# Substitutions at the interface of a helical minibinder

The starting design is a 66-residue minibinder that rests its first and third helices against the target, an SgcJ/EcaC family oxidoreductase from Actinomycetota.

Target: MPTFAEPREIVDAFAAALNAKDADAVGEIFSGDAEFVNIAGMRMGGRDAIVAGHAWAFSGPLRGSRVSFDQVDELPVTEDVAVLHGHCLRERLPDAPENTLPPGTSVLVFVARRGSDGWRAVAATNVTEAPLPSS

Starting design: MMTKFERVLELQIQLFRALQNGDSPEYKEELIRQIRELAAQDDDPDSEDVKEMVESFFPFIGVEER

Predicted complex (target, then binder):
């Protein structure tokens, strides 16, 4: 498993794993008991669910997607806990299948914890930047 | 008009939420039935994509495929 020396490396690894469509690599940035909530509000409890949920997403709605983070802010909570806010841009690749999700933006929040093997995400939530209802 | 892929994706999200919220077994089983019915059809350009997405979904939610 990779070793993360700084909390920000979690965000870079997440983008790299998504762009590689590598669900196991996604799971490797999370602790074994971590939880992830995606843009549809689907809560994945534990690393295995996070891996399986991303494998599902890569077989379907995210198959033709590319993600990047144009802003990452770190909020240190303790010397061993940090919160990361990443502004995520989701784009369609030039050859994306027609059924790939349309482009969009979100704020991805990670809670990172330092352990003996470096930093790991213990929680993450992906919040879609959506228009207000009836706007 | 929604494509079959979009209909299955929406049903999968609804089923996941139903499991997460502890909805009735009858509602969850109806969603499973609709997903399987759509995945069994081979008459659309996205039929192979739908089958792949459904195949990966059941391990994700812990429902054994039958």
């Amino acid at each position: 498993m990779p070793t993360f020396a700084e909390p920000r490396e979690i965000v870079d690894a997440f983008a790299a794993a998504l762009n590689a469509k590598d669900a196991d690599a996604v799971g490797e940035i999370f602790s074994g008991d971590a939880e992830f909530v995606n843009i549809a509000g689907m809560r994945m409890g534990g690393r295995d669910a996070i891996v399986a949920g991303h494998a599902w997403a890569f077989s379907g709605p995210l198959r033709g997607s590319r993600v990047s983070f144009d802003q990452v802010d770190e909020l240190p909570v303790t010397e061993d806990v940090a919160v990361l806010h990443g502004h995520c841009l989701r784009e369609r690749l030039p050859d994306a299948p027609e059924n790939t999700l349309p482009p969009g933006t979100s704020v991805l929040v990670f809670v990172a914890r330092r352990g003996s093997d470096g930093w790991r995400a213990v929680a993450a939530t992906n919040v879609t930047e959506a228009p207000l209802p009836s706007s | 008009m929604m494509t079959k892929f979009e209909r299955v994706l929406e049903l999968q999200i609804q089923l996941f939420r139903a499991l997460q919220n502890g909805d009735s077994p009858e509602y969850k089983e109806e969603l499973i039935r609709q997903i399987r019915e759509l995945a069994a059809q081979d008459d659309d350009p996205d039929s192979e994509d739908v089958k792949e997405m459904v195949e990966s979904f059941f391990p994700f939610i812990g429902v054994e495929e039958r």

Binder helix 1 runs from F5, beside target G60 and N99, to R17 and Q20, which hydrogen-bond to the backbone of a target loop and strand. Helix 3 contributes a salt bridge from D49 to target R63. Binder L9, Q12, S56, F57 and F60 gather around target W56.

All structures and outcomes here come from computed predictions, with no affinity measured. Each mutant is made from and compared with the working design, the best so far. Residues belong to the binder unless identified as the target's.

## I13P/F16Y/F57V

In helix 1, I13 touches target A40, and F16 lies against target M42 and R43; F57 in helix 3 meets target W56. Predicted affinity falls sharply, and no reliable pose emerges. Proline may disrupt the helix, while valine may not reach the tryptophan.

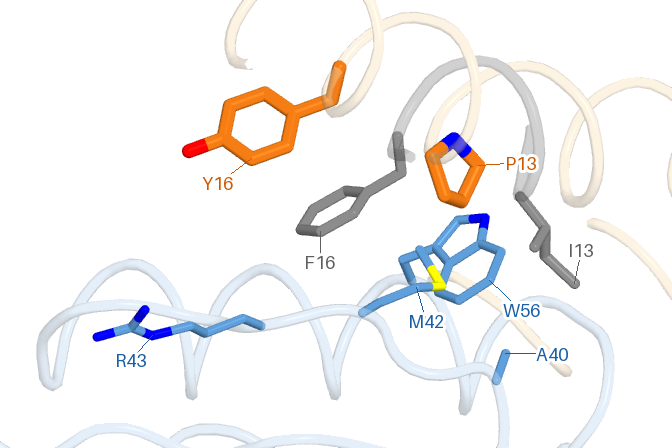
F16Y and I13P overlaid on the earlier pose near target A40, M42 and R43, with old side chains gray, new ones orange and target residues blue. The close-ups each come from a single predicted structure, whose polar contacts are dashed; the text goes by what most predictions agree on, which may be fewer bonds.

## F5Y/F16W/M53K

F5 and M53 both touch target G60, while F16 covers target M42 and R43. This mutant is far inferior by the score and cannot be placed confidently. Larger rings or the new charge could be responsible.

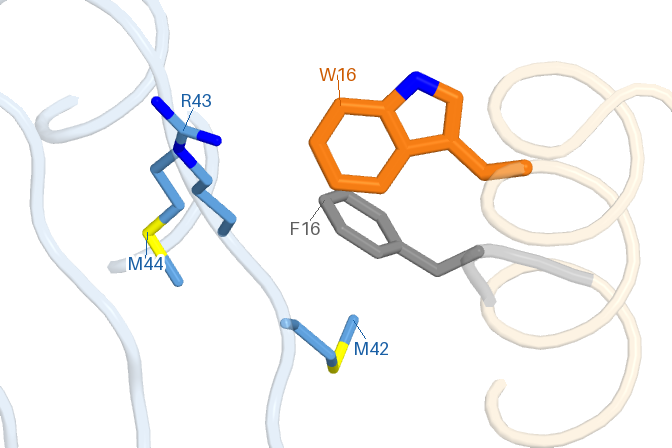
F16W overlaid on the earlier pose beside target M42, R43 and M44.

## E52S/F57W/F60M

Along helix 3, E52 grazes target S59, F57 contacts target W56, and F60 nestles among target M42, M44, A52, G53 and W56. The combination is predicted to be severely damaging. Its placement is uncertain, perhaps because two neighboring aromatic side chains change shape together.

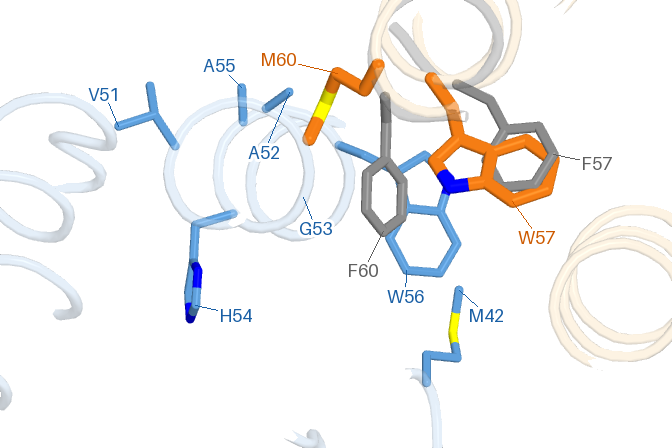
F60M and F57W overlaid on the earlier pose near target M42, A52 and W56.

## F16W/Q20K

F16 rests on target M42 and R43, and Q20 hydrogen-bonds to the backbone of target G41 and R43. Predicted affinity falls. W16 adds contact with target G41, but K20 only brushes target R43, and I13 loses its packing against target A40. The missing hydrogen bonds and a lysine beside an arginine are plausible costs.

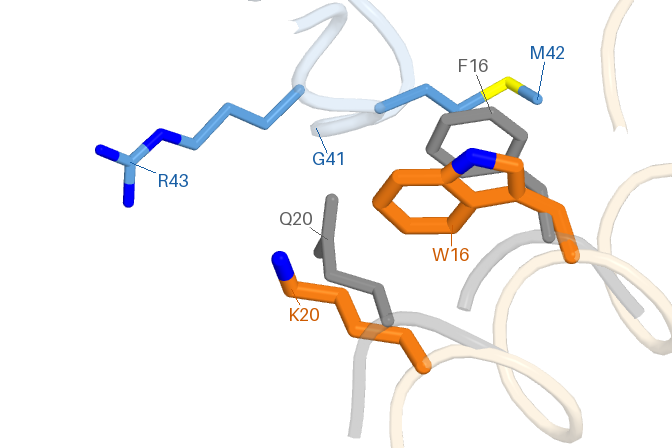
F16W and Q20K beside target G41, M42 and R43.

## F5A/F57L

The F5 ring lies against target G60 and N99, and the F57 ring against target W56. Without them, the mutant is expected to be a much weaker binder. It has no dependable pose, possibly because both helices give up packing surface.

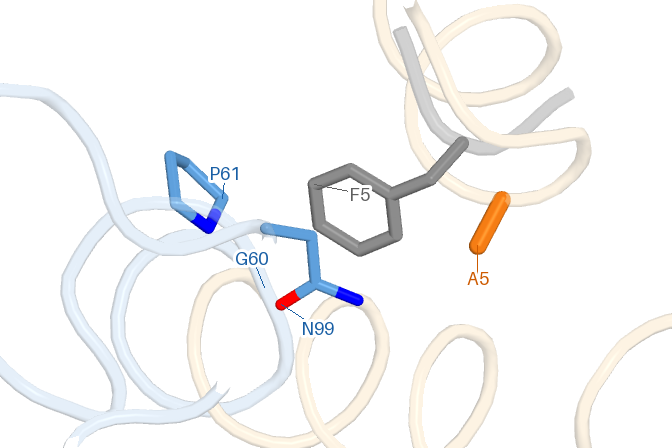
F5A overlaid on the earlier pose near target G60, P61 and N99.

## F16H/R17H

F16 contacts target M42 and R43, while its neighbor R17 hydrogen-bonds to the backbone of target A40. Predicted affinity rises, and this mutant becomes the working design.

H16 keeps the packing and adds a hydrogen bond to the backbone of target R43; H17 preserves the bond to target A40. Elsewhere, D49 stops packing against target R63, though their salt bridge remains, and M53 loosens from target G60. Histidine's flat, polar ring plausibly suits a strand with accessible backbone, but neither substitution is tested alone.

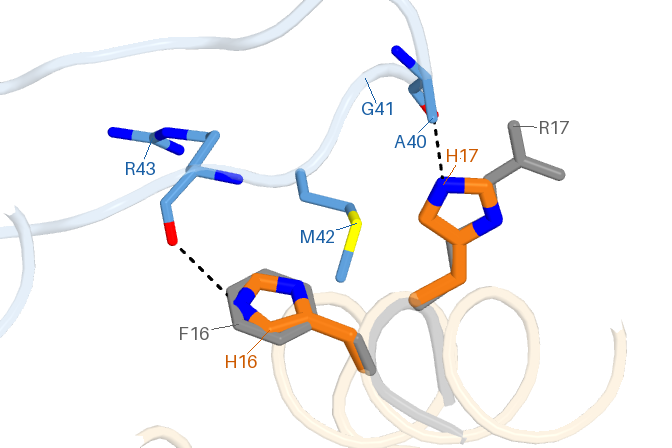
F16H and R17H beside target A40, G41, M42 and R43.

## S56N/F60W

S56 leans on target W56, and F60 sits between the helix carrying that tryptophan and target M42 and M44. By the score, the mutant is far inferior to the new working design. No convincing pose is found; a tryptophan may be too bulky for binder position 60.

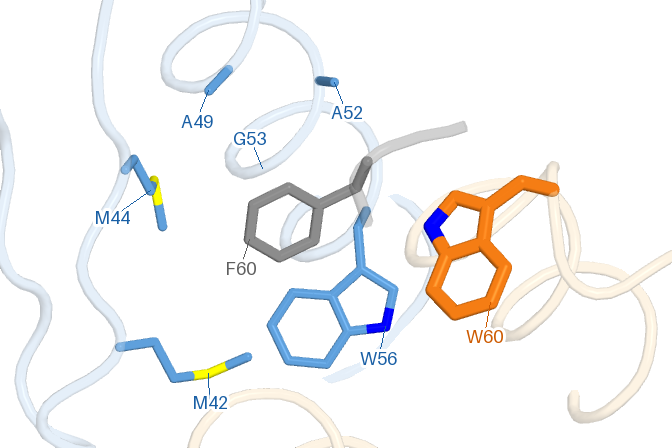
F60W overlaid on the earlier pose among target M42, M44, A52 and W56.

## Q20D/E52Q

Q20 bonds to the backbone of target G41 and R43, whereas E52 merely skims target S59 and R63. The pair is predicted to be tolerated, with little change, and is not carried forward. D20 retains the packing and backbone bond at target R43 but loses the bond to target G41; Q52 stays peripheral. Attraction between aspartate and arginine might offset the loss.

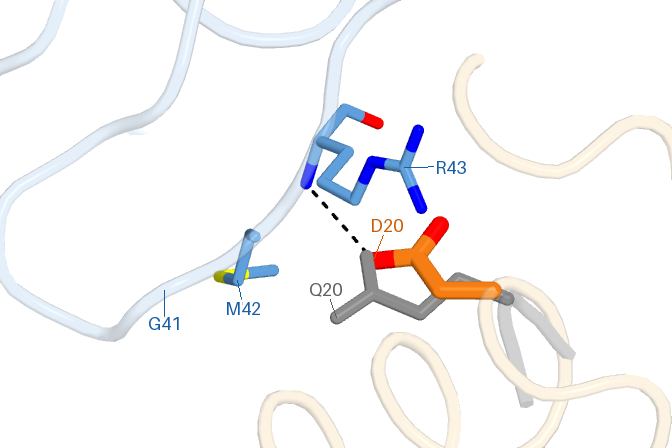
Q20D beside target G41, M42 and R43.

## Q12L/S56Y/F57Q

All three original residues touch target W56, and Q12 also hydrogen-bonds to it. Predicted affinity falls steeply, leaving the pose unresolved. Leucine cannot supply that side-chain bond, tyrosine may crowd the site, and glutamine probably replaces aromatic packing poorly.

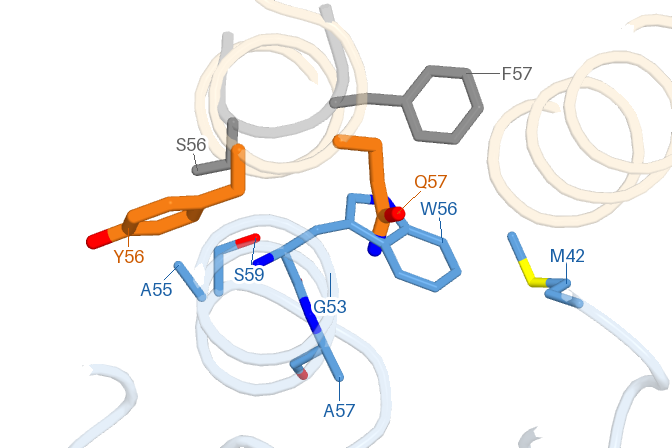
F57Q and S56Y overlaid on the earlier pose near target A55, W56 and S59.

## I13T/F60L

I13 contacts target A40, while F60 spans target M42, M44, A52, G53 and W56. A weaker binder is expected. T13 makes only glancing contacts, and L60 keeps just target A52 and G53. E52 and M53 gain packing against target S59 and G60, respectively, apparently too little to compensate.

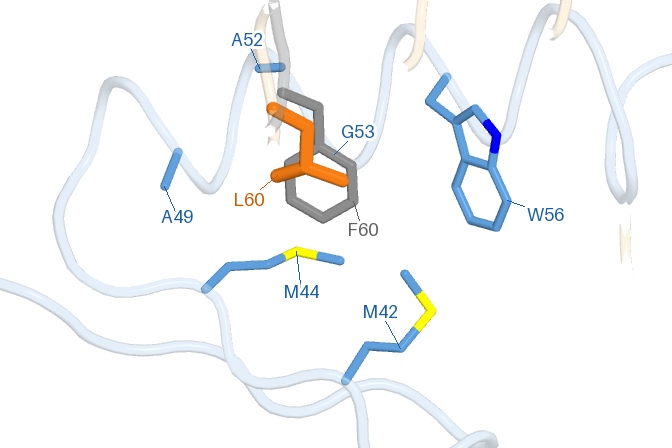
F60L among target M42, M44, A52, G53 and W56.

## I13S/D49L/F57W

I13 meets target A40, D49 pairs with target R63, and F57 lies against target W56. These substitutions are predicted to be highly damaging, and the complex cannot be modelled confidently. Reduced nonpolar surface at position 13, the missing salt bridge and the enlarged ring could each contribute.

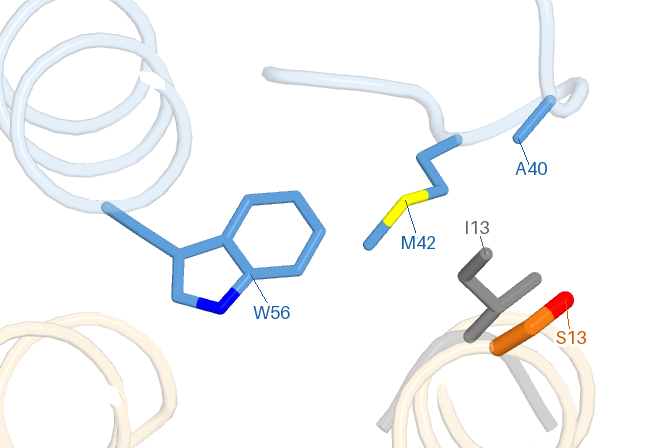
I13S overlaid on the earlier pose near target A40, M42 and W56.

## L9R/P59Y/F60L

L9 touches target W56 and P61, P59 has no consistent partner, and F60 bridges the target's strand and helix. The mutant is greatly inferior by the score, with no trustworthy pose. Arginine brings charge into a nonpolar contact, which may compound any packing lost at position 60.

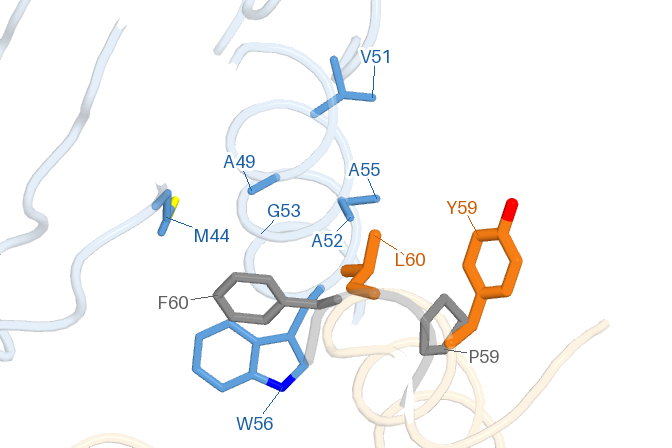
F60L and P59Y overlaid on the earlier pose near target M44, A52 and W56.

## Q12F/D49F/S56A

Q12 hydrogen-bonds to target W56, S56 rests against the same residue, and D49 forms the salt bridge to target R63. There is a large fall in predicted affinity, and the binding arrangement is unclear. None of the new side chains can make polar bonds, and their nonpolar surface probably fails to make up for that.

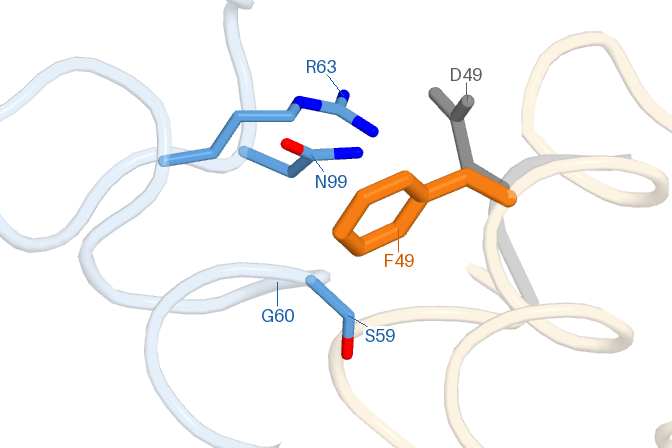
D49F overlaid on the earlier pose near target R63 and N99.

## Q20L/M53Q/F57L

Q20 bonds to the target strand, M53 lightly touches the region around target G60, and F57 contacts target W56. This mutant is expected to bind far more weakly and lacks a credible pose. Leucine forfeits hydrogen bonding at position 20 and an aromatic face at position 57, either of which may matter.

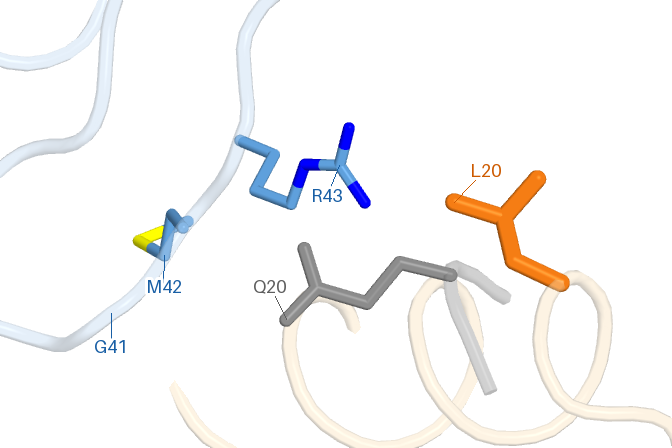
Q20L overlaid on the earlier pose beside target G41, M42 and R43.

## D49S/F60V

D49 pairs with target R63, and F60 reaches from the target helix to target M42 and M44. Predicted affinity is about unchanged, so the working design stays. S49 only grazes target N99, V60 packs against target A52 and W56, and H16 loses its backbone bond to target R43. The contacts do not explain why these losses cost so little.

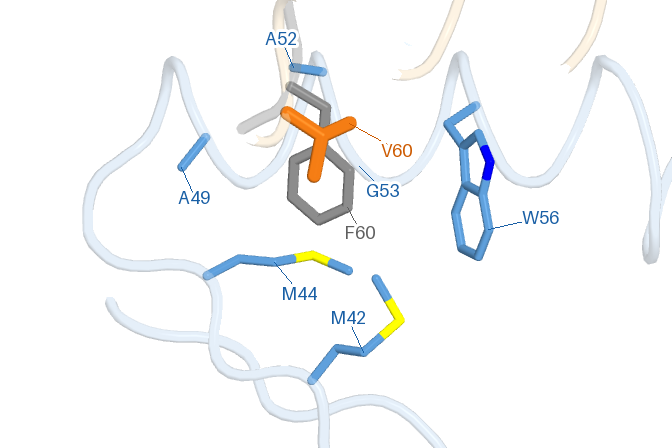
F60V among target M42, M44, A52 and W56.

## Q20D/F57H

Q20 bonds to the backbone of target G41 and R43, while F57 presses against target W56. The pair is predicted to be severely damaging and yields no reliable pose. Because Q20D is tolerated alongside E52Q, F57H is the likelier cause: a smaller, polar ring seems a poor partner for this tryptophan.

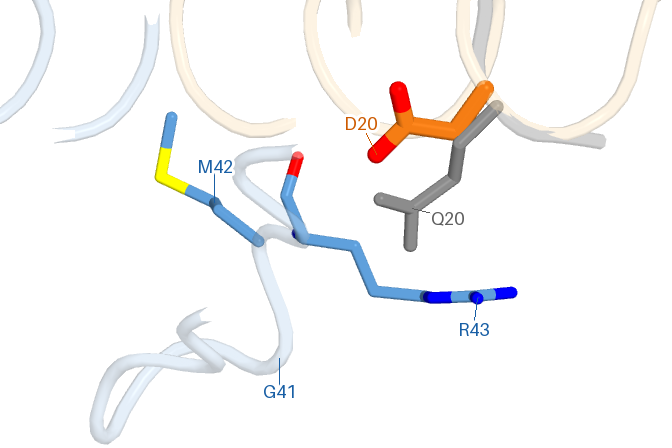
Q20D overlaid on the earlier pose beside target G41, M42 and R43.

## E6D/E52V/S56N

E6 in helix 1 makes no lasting target contact, E52 skims target S59 and R63, and S56 touches target W56. The mutant is superior by the score and becomes the working design, retaining F16H/R17H.

N56 packs against both target W56 and S59, and M53 regains its packing on target G60. D6 still has no steady partner, and V52 only brushes target S59. Asparagine's longer reach may improve the fit between the helices, although the gain belongs to the three substitutions together.

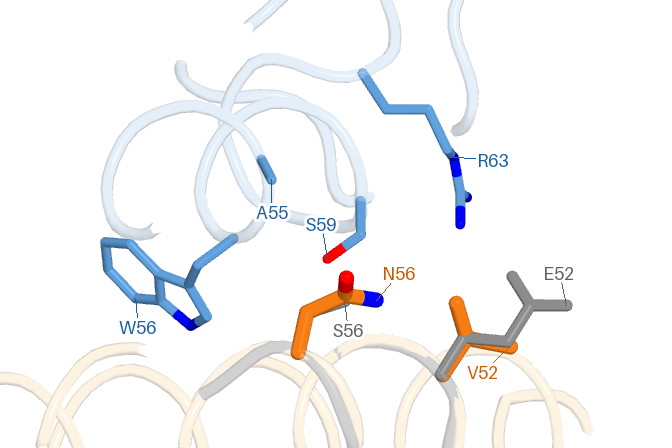
S56N and E52V near target A55, W56, S59 and R63.

## V50I/F60W

V50 in helix 3 has no regular target contact, whereas F60 fills the space beside target M42, M44 and W56. Predicted affinity falls far below that of the working design, and the pose is uncertain. Since V50I is a conservative change outside the contact surface, crowding by W60 is the more plausible cause.

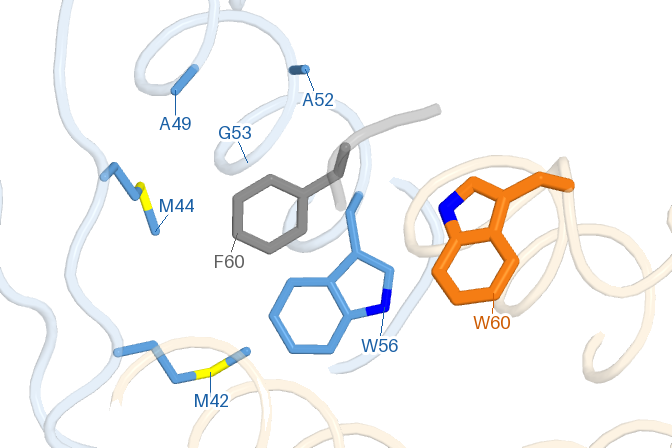
F60W overlaid on the earlier pose among target M42, M44, G53 and W56.

## K4A/D46L/F60W

Neither K4 in helix 1 nor D46 in a loop steadily touches the target, while F60 contacts both its strand and its helix. A much weaker binder is predicted. The pose shifts, and W60 scarcely reaches target W56. Q20 loses its backbone bonds to target G41 and R43, and N56 its packing against target S59. This suggests that the larger ring cannot fit without displacing the binder.

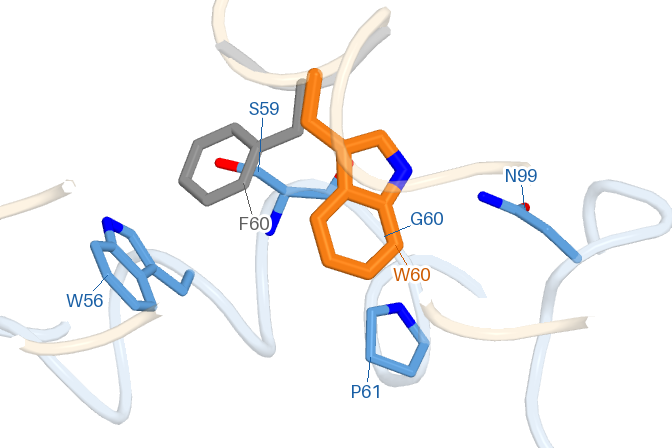
F60W near target W56, S59, G60 and P61, with the old binder overlaid on the new pose.

## The E6D/F16H/R17H/E52V/S56N design

The best design overall combines F16H/R17H with E6D/E52V/S56N. Its predicted affinity is higher than that of the starting design, and its interface is modelled with confidence.

Final design: MMTKFDRVLELQIQLHHALQNGDSPEYKEELIRQIRELAAQDDDPDSEDVKVMVENFFPFIGVEER

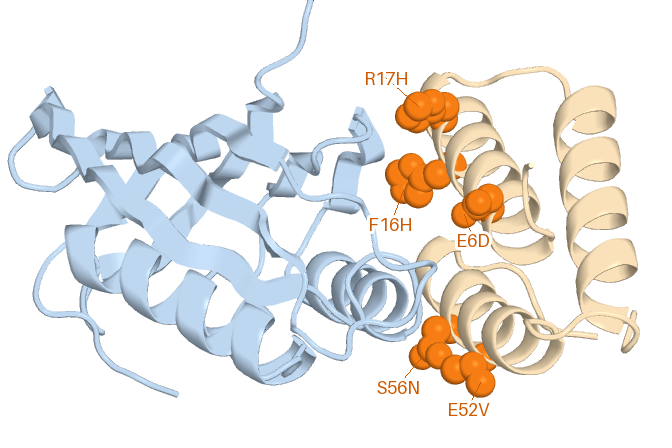
The final complex, with the target pale blue, the binder pale orange and side chains that differ from the start shown as orange spheres.

## What this target wants from a binder

The predictions favor a close-fitting cluster around target W56: nonpolar L9, F57 and F60, a hydrogen bond from Q12, and the modest amide side chain of N56. Phenylalanine at binder position 57 has strong support. Every mutant placing valine, leucine, tryptophan, glutamine or histidine there is far inferior by the score, although each carries other substitutions too. Position 60 suits phenylalanine and tolerates valine alongside D49S, but every mutant with tryptophan, leucine or methionine there is inferior.

Along target A40 to R43, the predictions favor nonpolar I13 followed by side chains that can hydrogen-bond to backbone: histidines at binder positions 16 and 17, and glutamine at 20, where aspartate also appears acceptable. At the other end, F5 and M53 cover target G60, and D49 pairs with target R63, though that salt bridge is dispensable in one mutant.

The clearest changes to avoid are replacing F57 and enlarging F60 to tryptophan. More tentatively, the predictions also argue against proline within helix 1, charge at position 9, small polar residues at 13, and loss of hydrogen bonding at 12 or 20.